Researcher: The target is a YkuS family protein from Bacillota. Its site spans helices, strands and loops, mixing hydrophobic and acidic side chains.

Target sequence: MKPRVAVEENLTPIEEFLSERGYEVENINFTDAEEISSLVDEFDAFVVSGLDSNMLGIEDTETDAIIIDASGMTPEEVYDELEARLE

Starting minibinder: HQQQEQQQQLDRLLRRRFTALAILFSKAAKNKTLAEKRYHFQVLLNKKKEYLKKAPALKDFFDRIGRQTYEIIFNN

Predicted starting complex, target first:
Amino acid sequence: MKPRVAVEENLTPIEEFLSERGYEVENINFTDAEEISSLVDEFDAFVVSGLDSNMLGIEDTETDAIIIDASGMTPEEVYDELEARLE
Amino acid sequence: HQQQEQQQQLDRLLRRRFTALAILFSKAAKNKTLAEKRYHFQVLLNKKKEYLKKAPALKDFFDRIGRQTYEIIFNN
């Protein structure tokens, strides 16, 4: 059973790296609230860019929400983070 | 016990999904007009109502996340 990962459209190297290594990856445009609302139920993790500390502060230590800010990360670093958080 | 385990699994899933939704909406609403920010937040509140029907025990959690998201979107 493969994890499904939504990757922001402008992060092509990361999408390719994860797909090559067994993740079911979809490119998603995160600009439409209705689309985001319908998609959140279909994915196990989200890889995006441009999050700030206030947005990341929503995450609670009691939740397993997996959102990775890929800013400044290599595709391998994103993969390693997903592996650690999904398993 | 199987029904209780299924509910606990659903609760954990909906915590995860609502938190992810809140973060993603905060990102999507950045640099938007006030009307667009209100629309994004209303969609979040609608999703909260949907999830609360499935996981009533999470009301306080959903309310807390909603308040945090409001503050981020509207800079309160």

Modeller: Every structure and effect on binding here is computed, not measured. Each trial mutates the template, the best binder so far.

Researcher: Binder Lys27 salt-bridges target Glu8, and binder Tyr39 touches target Ala33 and Glu34. Does Lys27Tyr with Tyr39His weaken or strengthen the association?

Modeller: It strengthens it in the prediction, and both mutations enter the template. Tyr27 hydrogen-bonds to target Glu8 and adds packing against Phe30, Gly50 and Met55, while His39 keeps the bond to target Glu34. The ring's broader coverage may help, though neither mutation is isolated.

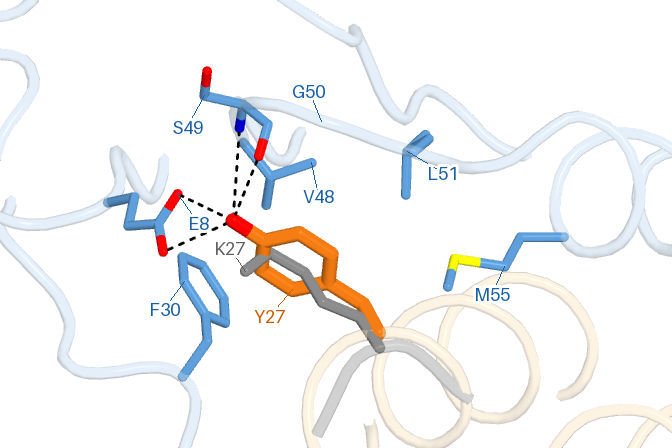
Lys27Tyr beside target Glu8, Phe30 and Met55, with the old side chain gray, the new orange and the target blue. Here and below, any dashes link polar atoms that lie close in one sampled model; the description keeps to bonds found in a majority of the models.

Researcher: Binder Arg17 salt-bridges target Asp41, and binder Ile23 touches target Leu51, Ile58, Glu59 and Ile67. Is Arg17Lys with Ile23Met a gain or a loss?

Modeller: A predicted loss. Lys17 lacks the salt bridge and arginine's bond to the target's Val40 backbone, while Met23 keeps only target Ile58 and Ile67. Either could contribute.

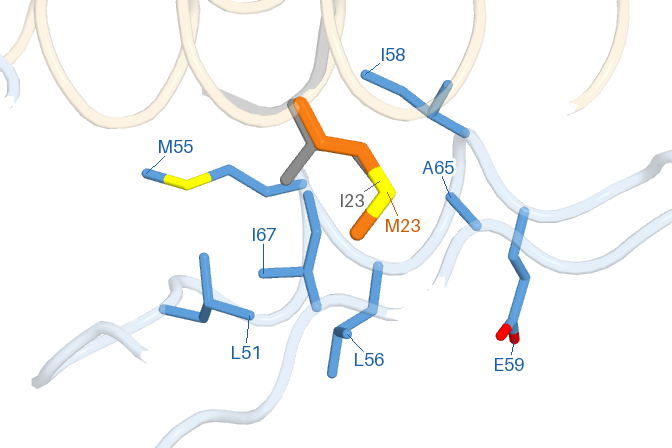
Ile23Met near target Leu51, Ile58, Glu59 and Ile67.

Researcher: Binder Leu21 rests on target Ile36, Ser37 and Val40, and binder Phe25 on target Ala33 and Ile36. Would dropping Leu21Pro with Phe25Val mean missing a better binder?

Modeller: No, predicted binding declines sharply, and the binder cannot be placed reliably. Proline lacks a backbone amide hydrogen and probably disrupts the first helix, although valine may also cost packing.

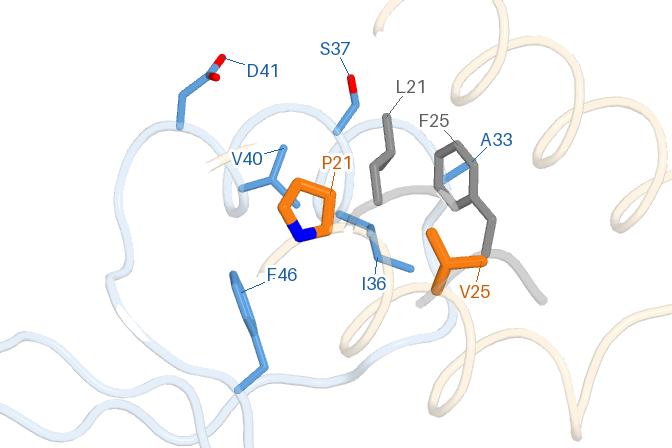
Leu21Pro and Phe25Val laid onto the template's pose, near target Ala33, Ile36 and Val40.

Researcher: Binder Arg17 pairs with target Asp41, and binder Tyr27 hydrogen-bonds to target Glu8 and Ser49. Before I order Arg17Lys with Tyr27Phe, does it hurt binding?

Modeller: Yes, modelled binding suffers. Phe27 keeps the packing but loses both hydrogen bonds. Lys17 retains the salt bridge without the bonds to the target backbone, so lost polar contacts at either position may be responsible.

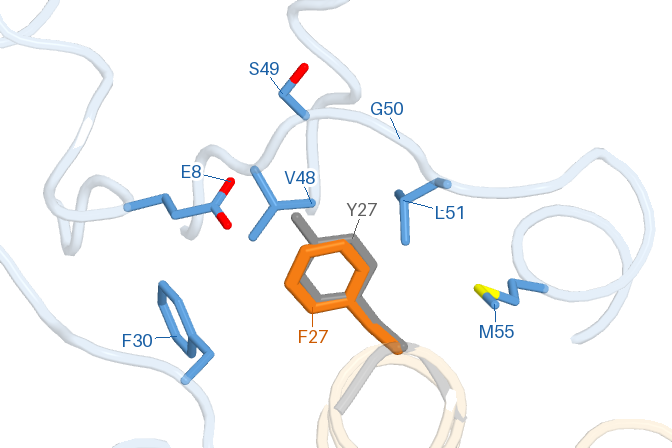
Tyr27Phe beside target Glu8, Phe30 and Ser49.

Researcher: Binder Ile23 and Tyr27 both touch target Leu51, among other residues. Is Ile23Leu with Tyr27Leu predicted to bind more strongly?

Modeller: No, it appears comparable, so the template stays. Leu23 meets target Met55, Ile58 and Ile67, and Leu27 meets target Val48, Gly50 and Met55. Tyrosine's hydrogen bonds seem dispensable in this pairing.

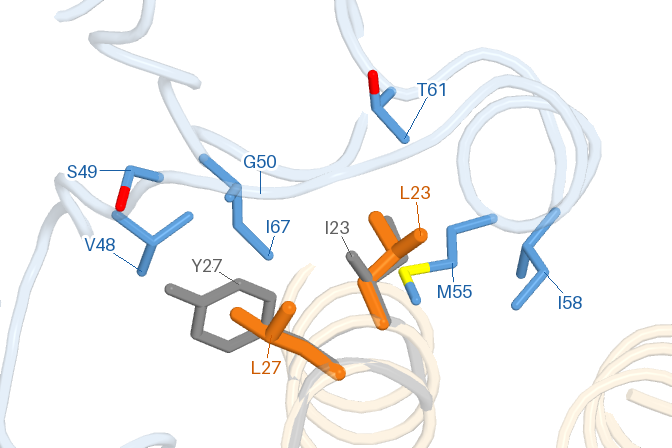
Ile23Leu and Tyr27Leu near target Val48, Met55 and Ile58.

Researcher: Binder Ile23 lies against target Ile58 and Ile67, while Lys30, in a binder loop, grazes target Gly50 and Met55. Does Ile23Met with Lys30Glu weaken or strengthen the association?

Modeller: Neither, by prediction. Met23 keeps both isoleucine contacts, and Glu30 approaches the like charge of target Asp52. Methionine seems tolerated, casting suspicion on Arg17Lys in their earlier pairing.

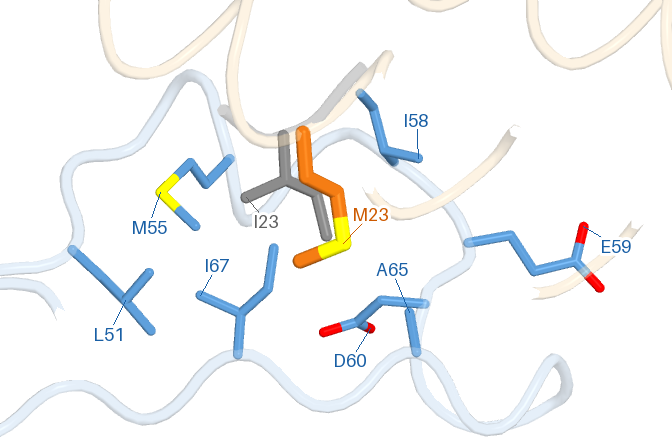
Ile23Met near target Met55, Ile58, Asp60 and Ile67.

Researcher: Binder Leu24 nestles among target Phe30, Ile36, Phe46 and Ile67, and binder Phe25 covers target Ala33 and Ile36. Is Leu24Ile with Phe25Tyr a gain or a loss?

Modeller: A computed loss. Both keep their partners, and Tyr25 adds hydrogen bonds to the target backbone, so their own contacts don't explain it. Binder Arg17 loses its bond to target Val40, perhaps reflecting a shifted helix.

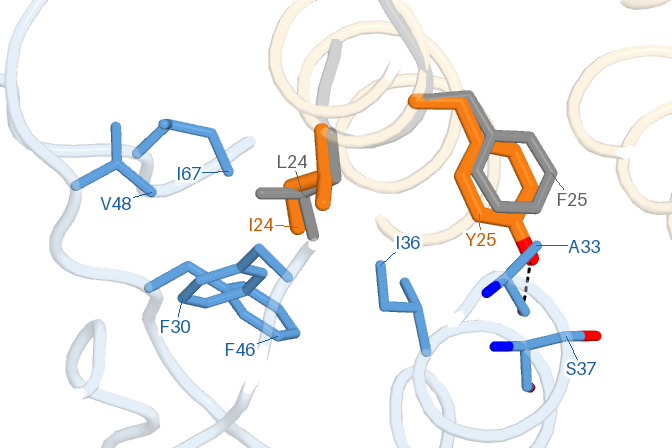
Leu24Ile and Phe25Tyr among target Phe30, Ala33, Ile36 and Phe46.

Researcher: Binder Arg17 and Tyr27 engage target Asp41 and Glu8, respectively. Would skipping Arg17Lys with Tyr27Arg mean missing a better binder?

Modeller: No, binding is expected to decline. Arg27 salt-bridges target Glu8 but packs less widely, and Lys17 loses target Asp41. The recurring declines with Lys17 suggest that arginine's forked, multiply bonding tip matters there.

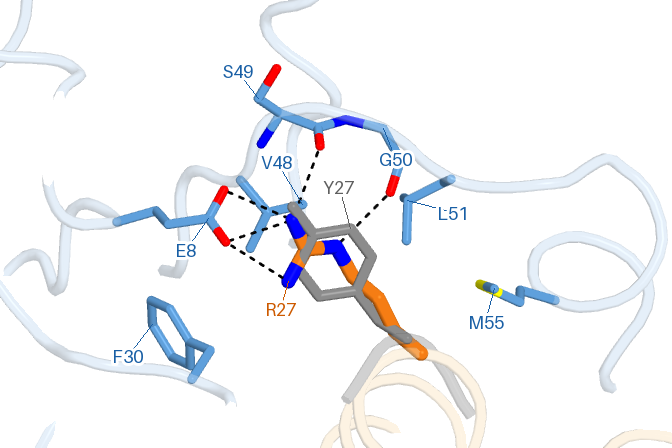
Tyr27Arg beside target Glu8, Ser49 and Gly50.

Researcher: On the binder's third helix, Ile65 touches target Ile58, and Ile72 touches target Asn54, Met55 and Ile58. Does Ile65Val with Ile72Tyr hurt binding?

Modeller: No, it is essentially neutral in the prediction. Val65 loses steady contact, while Tyr72 hydrogen-bonds to target Asp52, possibly compensating.

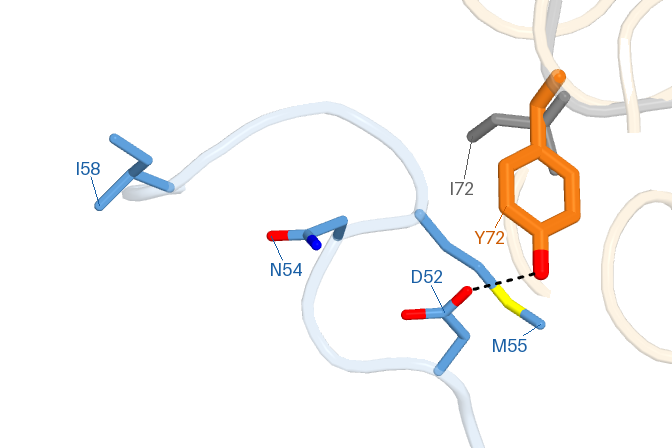
Ile72Tyr near target Asp52, Asn54, Met55 and Ile58.

Researcher: Binder Arg16 lies on target Asp64 and Ala65, and binder Leu24 reaches target Phe46 and Ile67. Is Arg16Leu with Leu24Tyr predicted to bind more strongly?

Modeller: No, it is predicted to bind far more weakly. Leu16 stays by target Asp64, but Tyr24 gives up target Phe46 and Ile67 and bonds to the Phe30 and Thr31 backbone. A large, polar-tipped ring probably suits this hydrophobic pocket poorly.

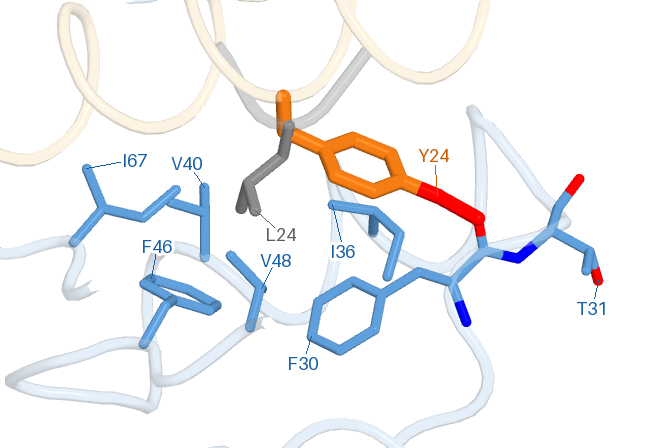
Leu24Tyr among target Phe30, Thr31, Phe46 and Ile67.

Researcher: Binder Ile23 contacts target Ile58 and Ile67, while binder Leu44 has no lasting target partner. Does Ile23Lys with Leu44Phe weaken or strengthen the association?

Modeller: It does neither, as modelled. Phe44 stays off the interface, and Lys23 meets target Met55, Ile58 and Ile67, presumably through its hydrocarbon stem.

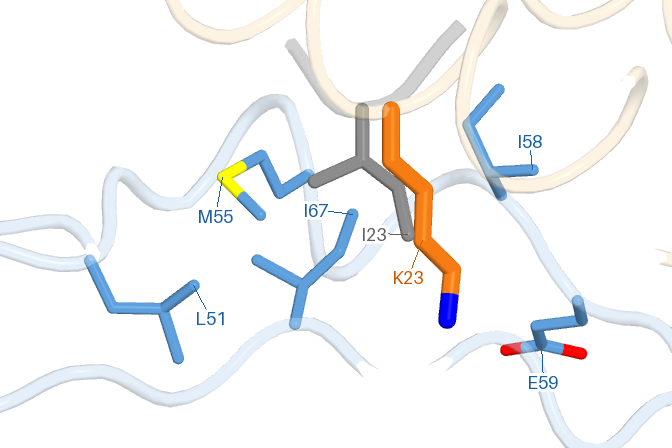
Ile23Lys near target Met55, Ile58 and Ile67.

Researcher: Binder Phe25 covers target Ala33 and Ile36, and binder Thr69 just brushes target Ile58. Is Phe25Leu with Thr69Asp a gain or a loss?

Modeller: A predicted gain, and both join the template. Leu25 keeps the same partners, while Asp69 settles against target Ile58. Leucine may fit the target helix more comfortably, but the contacts don't reveal which mutation helps.

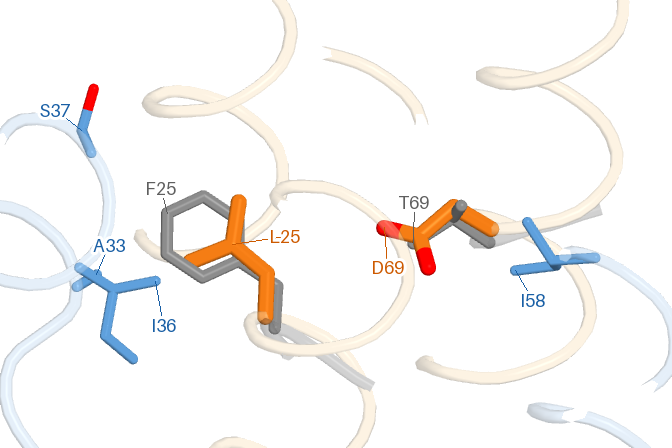
Phe25Leu and Thr69Asp with target Ala33, Ile36 and Ile58.

Researcher: Binder Arg17 holds target Val40 and Asp41, and binder Tyr27 bonds to target Glu8 and Ser49. Would dropping Arg17Ser with Tyr27Arg mean missing a better binder?

Modeller: No, computed binding declines, and the pose changes. Ser17 now meets target Asp52 and Met55, while Arg27 salt-bridges target Asp64. Replacing both residues probably removes contacts that orient the helix.

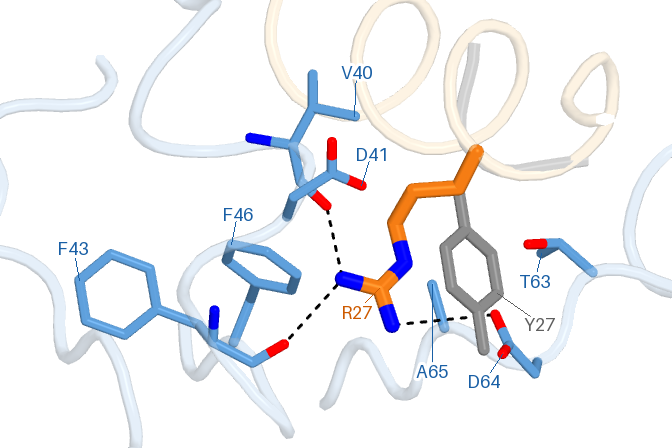
Tyr27Arg near target Val40, Phe43 and Asp64, with the old binder laid onto the new pose.

Researcher: Binder Gln2 makes no stable target contact, and His40, on the binder's second helix, touches target Ala33. Before I order Gln2Ser with His40Phe, does it hurt binding?

Modeller: No, it is predicted to help, and the template takes both. Ser2 remains uninvolved, Phe40 rests on target Ala33, and binder His39 regains a bond to target Glu34. A nonpolar ring plausibly suits alanine's methyl group better, though that mutation isn't isolated.

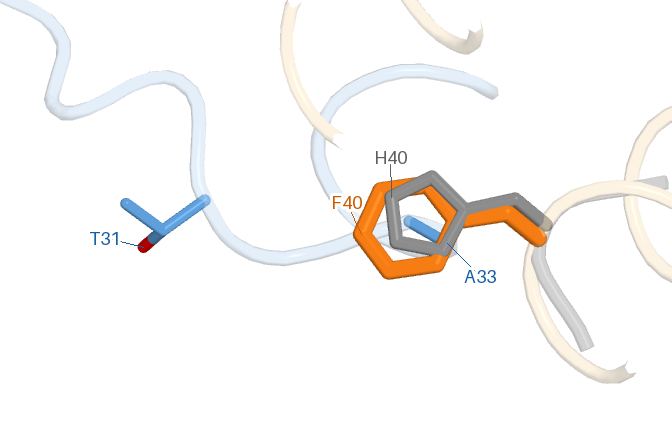
His40Phe beside target Thr31 and Ala33.

Researcher: Binder Lys47 hydrogen-bonds to target Ser37 and salt-bridges target Asp41, while binder Arg64 skims target Thr61. Is Lys47Ala with Arg64Ser predicted to bind more strongly?

Modeller: No, predicted binding is much weaker. Neither replacement holds on to the target. Losing lysine's charge and reach is the likelier cause, since Arg64 had so little contact.

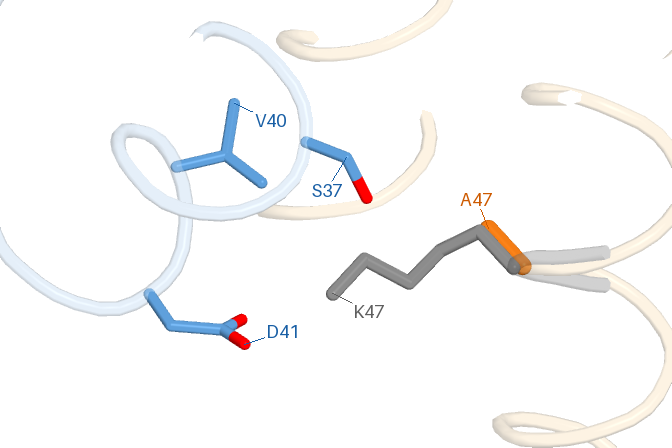
Lys47Ala near target Ser37, Val40 and Asp41.

Researcher: Binder Ala28 lightly touches target Phe30, Thr31 and Ile36, and binder Phe61 grazes target Thr61 and Thr63. Does Ala28Leu with Phe61Leu weaken or strengthen the association?

Modeller: It greatly weakens the modelled association. Leu28 presses on target Phe30 and Thr31, while binder Leu24 and Tyr27 both lose target Phe30, suggesting crowding. Leu61 only brushes target Glu59, but could also affect the binder's fold.

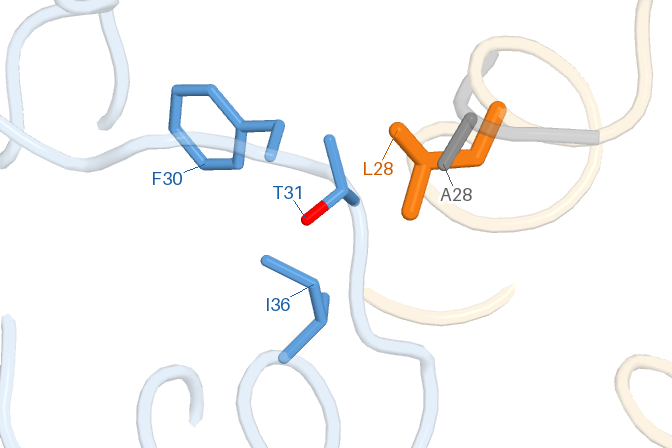
Ala28Leu beside target Phe30, Thr31 and Ile36.

Researcher: Binder Leu24 occupies the pocket by target Phe46, and binder Phe40 rests on target Ala33. Is Leu24Phe with Phe40Tyr a gain or a loss?

Modeller: A large predicted loss. Phe24 keeps its partners and adds target Val40, and Tyr40 bonds to the target's Thr31 backbone. These contacts don't explain the decline, though phenylalanine may overfill the pocket.

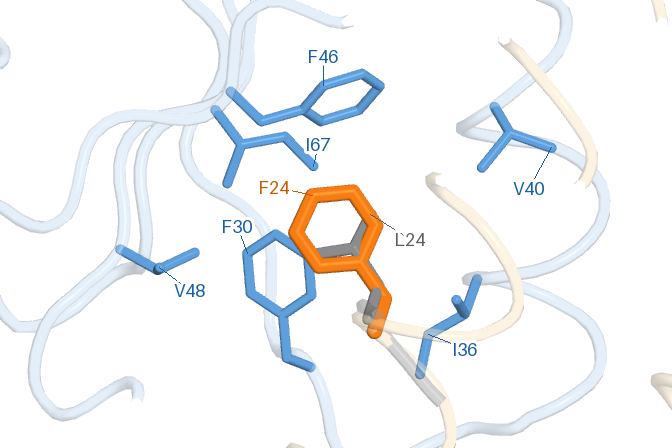
Leu24Phe among target Phe30, Ile36, Val40 and Phe46.

Researcher: Binder Arg17 and Lys47 both salt-bridge target Asp41. Would omitting Arg17Ala with Lys47His mean missing a better binder?

Modeller: No, expected binding falls steeply. Ala17 scarcely reaches the target, and His47 merely leans on target Ser37. Losing both positive partners of target Asp41 is the probable cause.

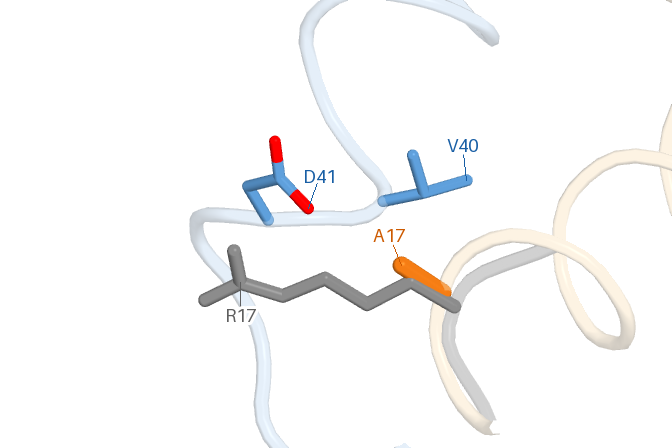
Arg17Ala near target Val40 and Asp41.

Researcher: Which design is best overall?

Modeller: The template carrying Gln2Ser, Phe25Leu, Lys27Tyr, Tyr39His, His40Phe and Thr69Asp. It is predicted to bind far better than the start, with a confidently modelled interface.

Final sequence: HSQQEQQQQLDRLLRRRFTALAILLSYAAKNKTLAEKRHFFQVLLNKKKEYLKKAPALKDFFDRIGRQDYEIIFNN

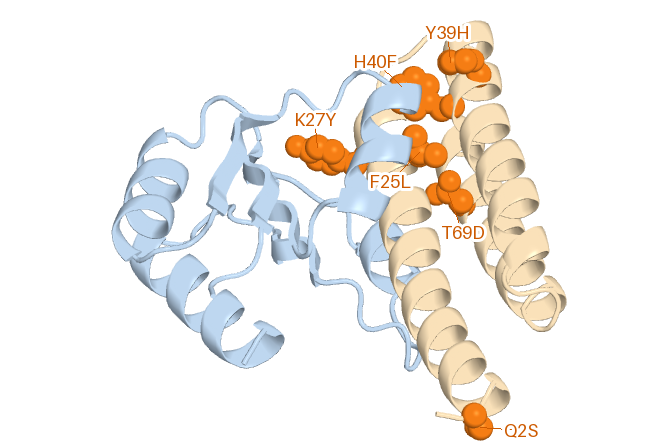
The final complex, target pale blue and binder pale orange, with side chains that differ from the start as orange spheres.

Researcher: What does this target want from a binder?

Modeller: The predictions favor long, positive side chains around target Asp41, supplied by binder Arg17 and Lys47, and binder Leu24 in the pocket of target Phe30, Ile36, Phe46 and Ile67. They also favor nonpolar binder Leu25 and Phe40 over target Ala33, and binder Tyr27 between target Glu8 and Met55, although leucine there is comparable alongside Ile23Leu. Binder position 23 appears permissive.

They disfavor replacing Arg17 or Lys47, putting isoleucine or a ring at binder position 24, enlarging Ala28, and placing proline in the first helix. Because the mutations come in pairs, each single-position preference remains an inference.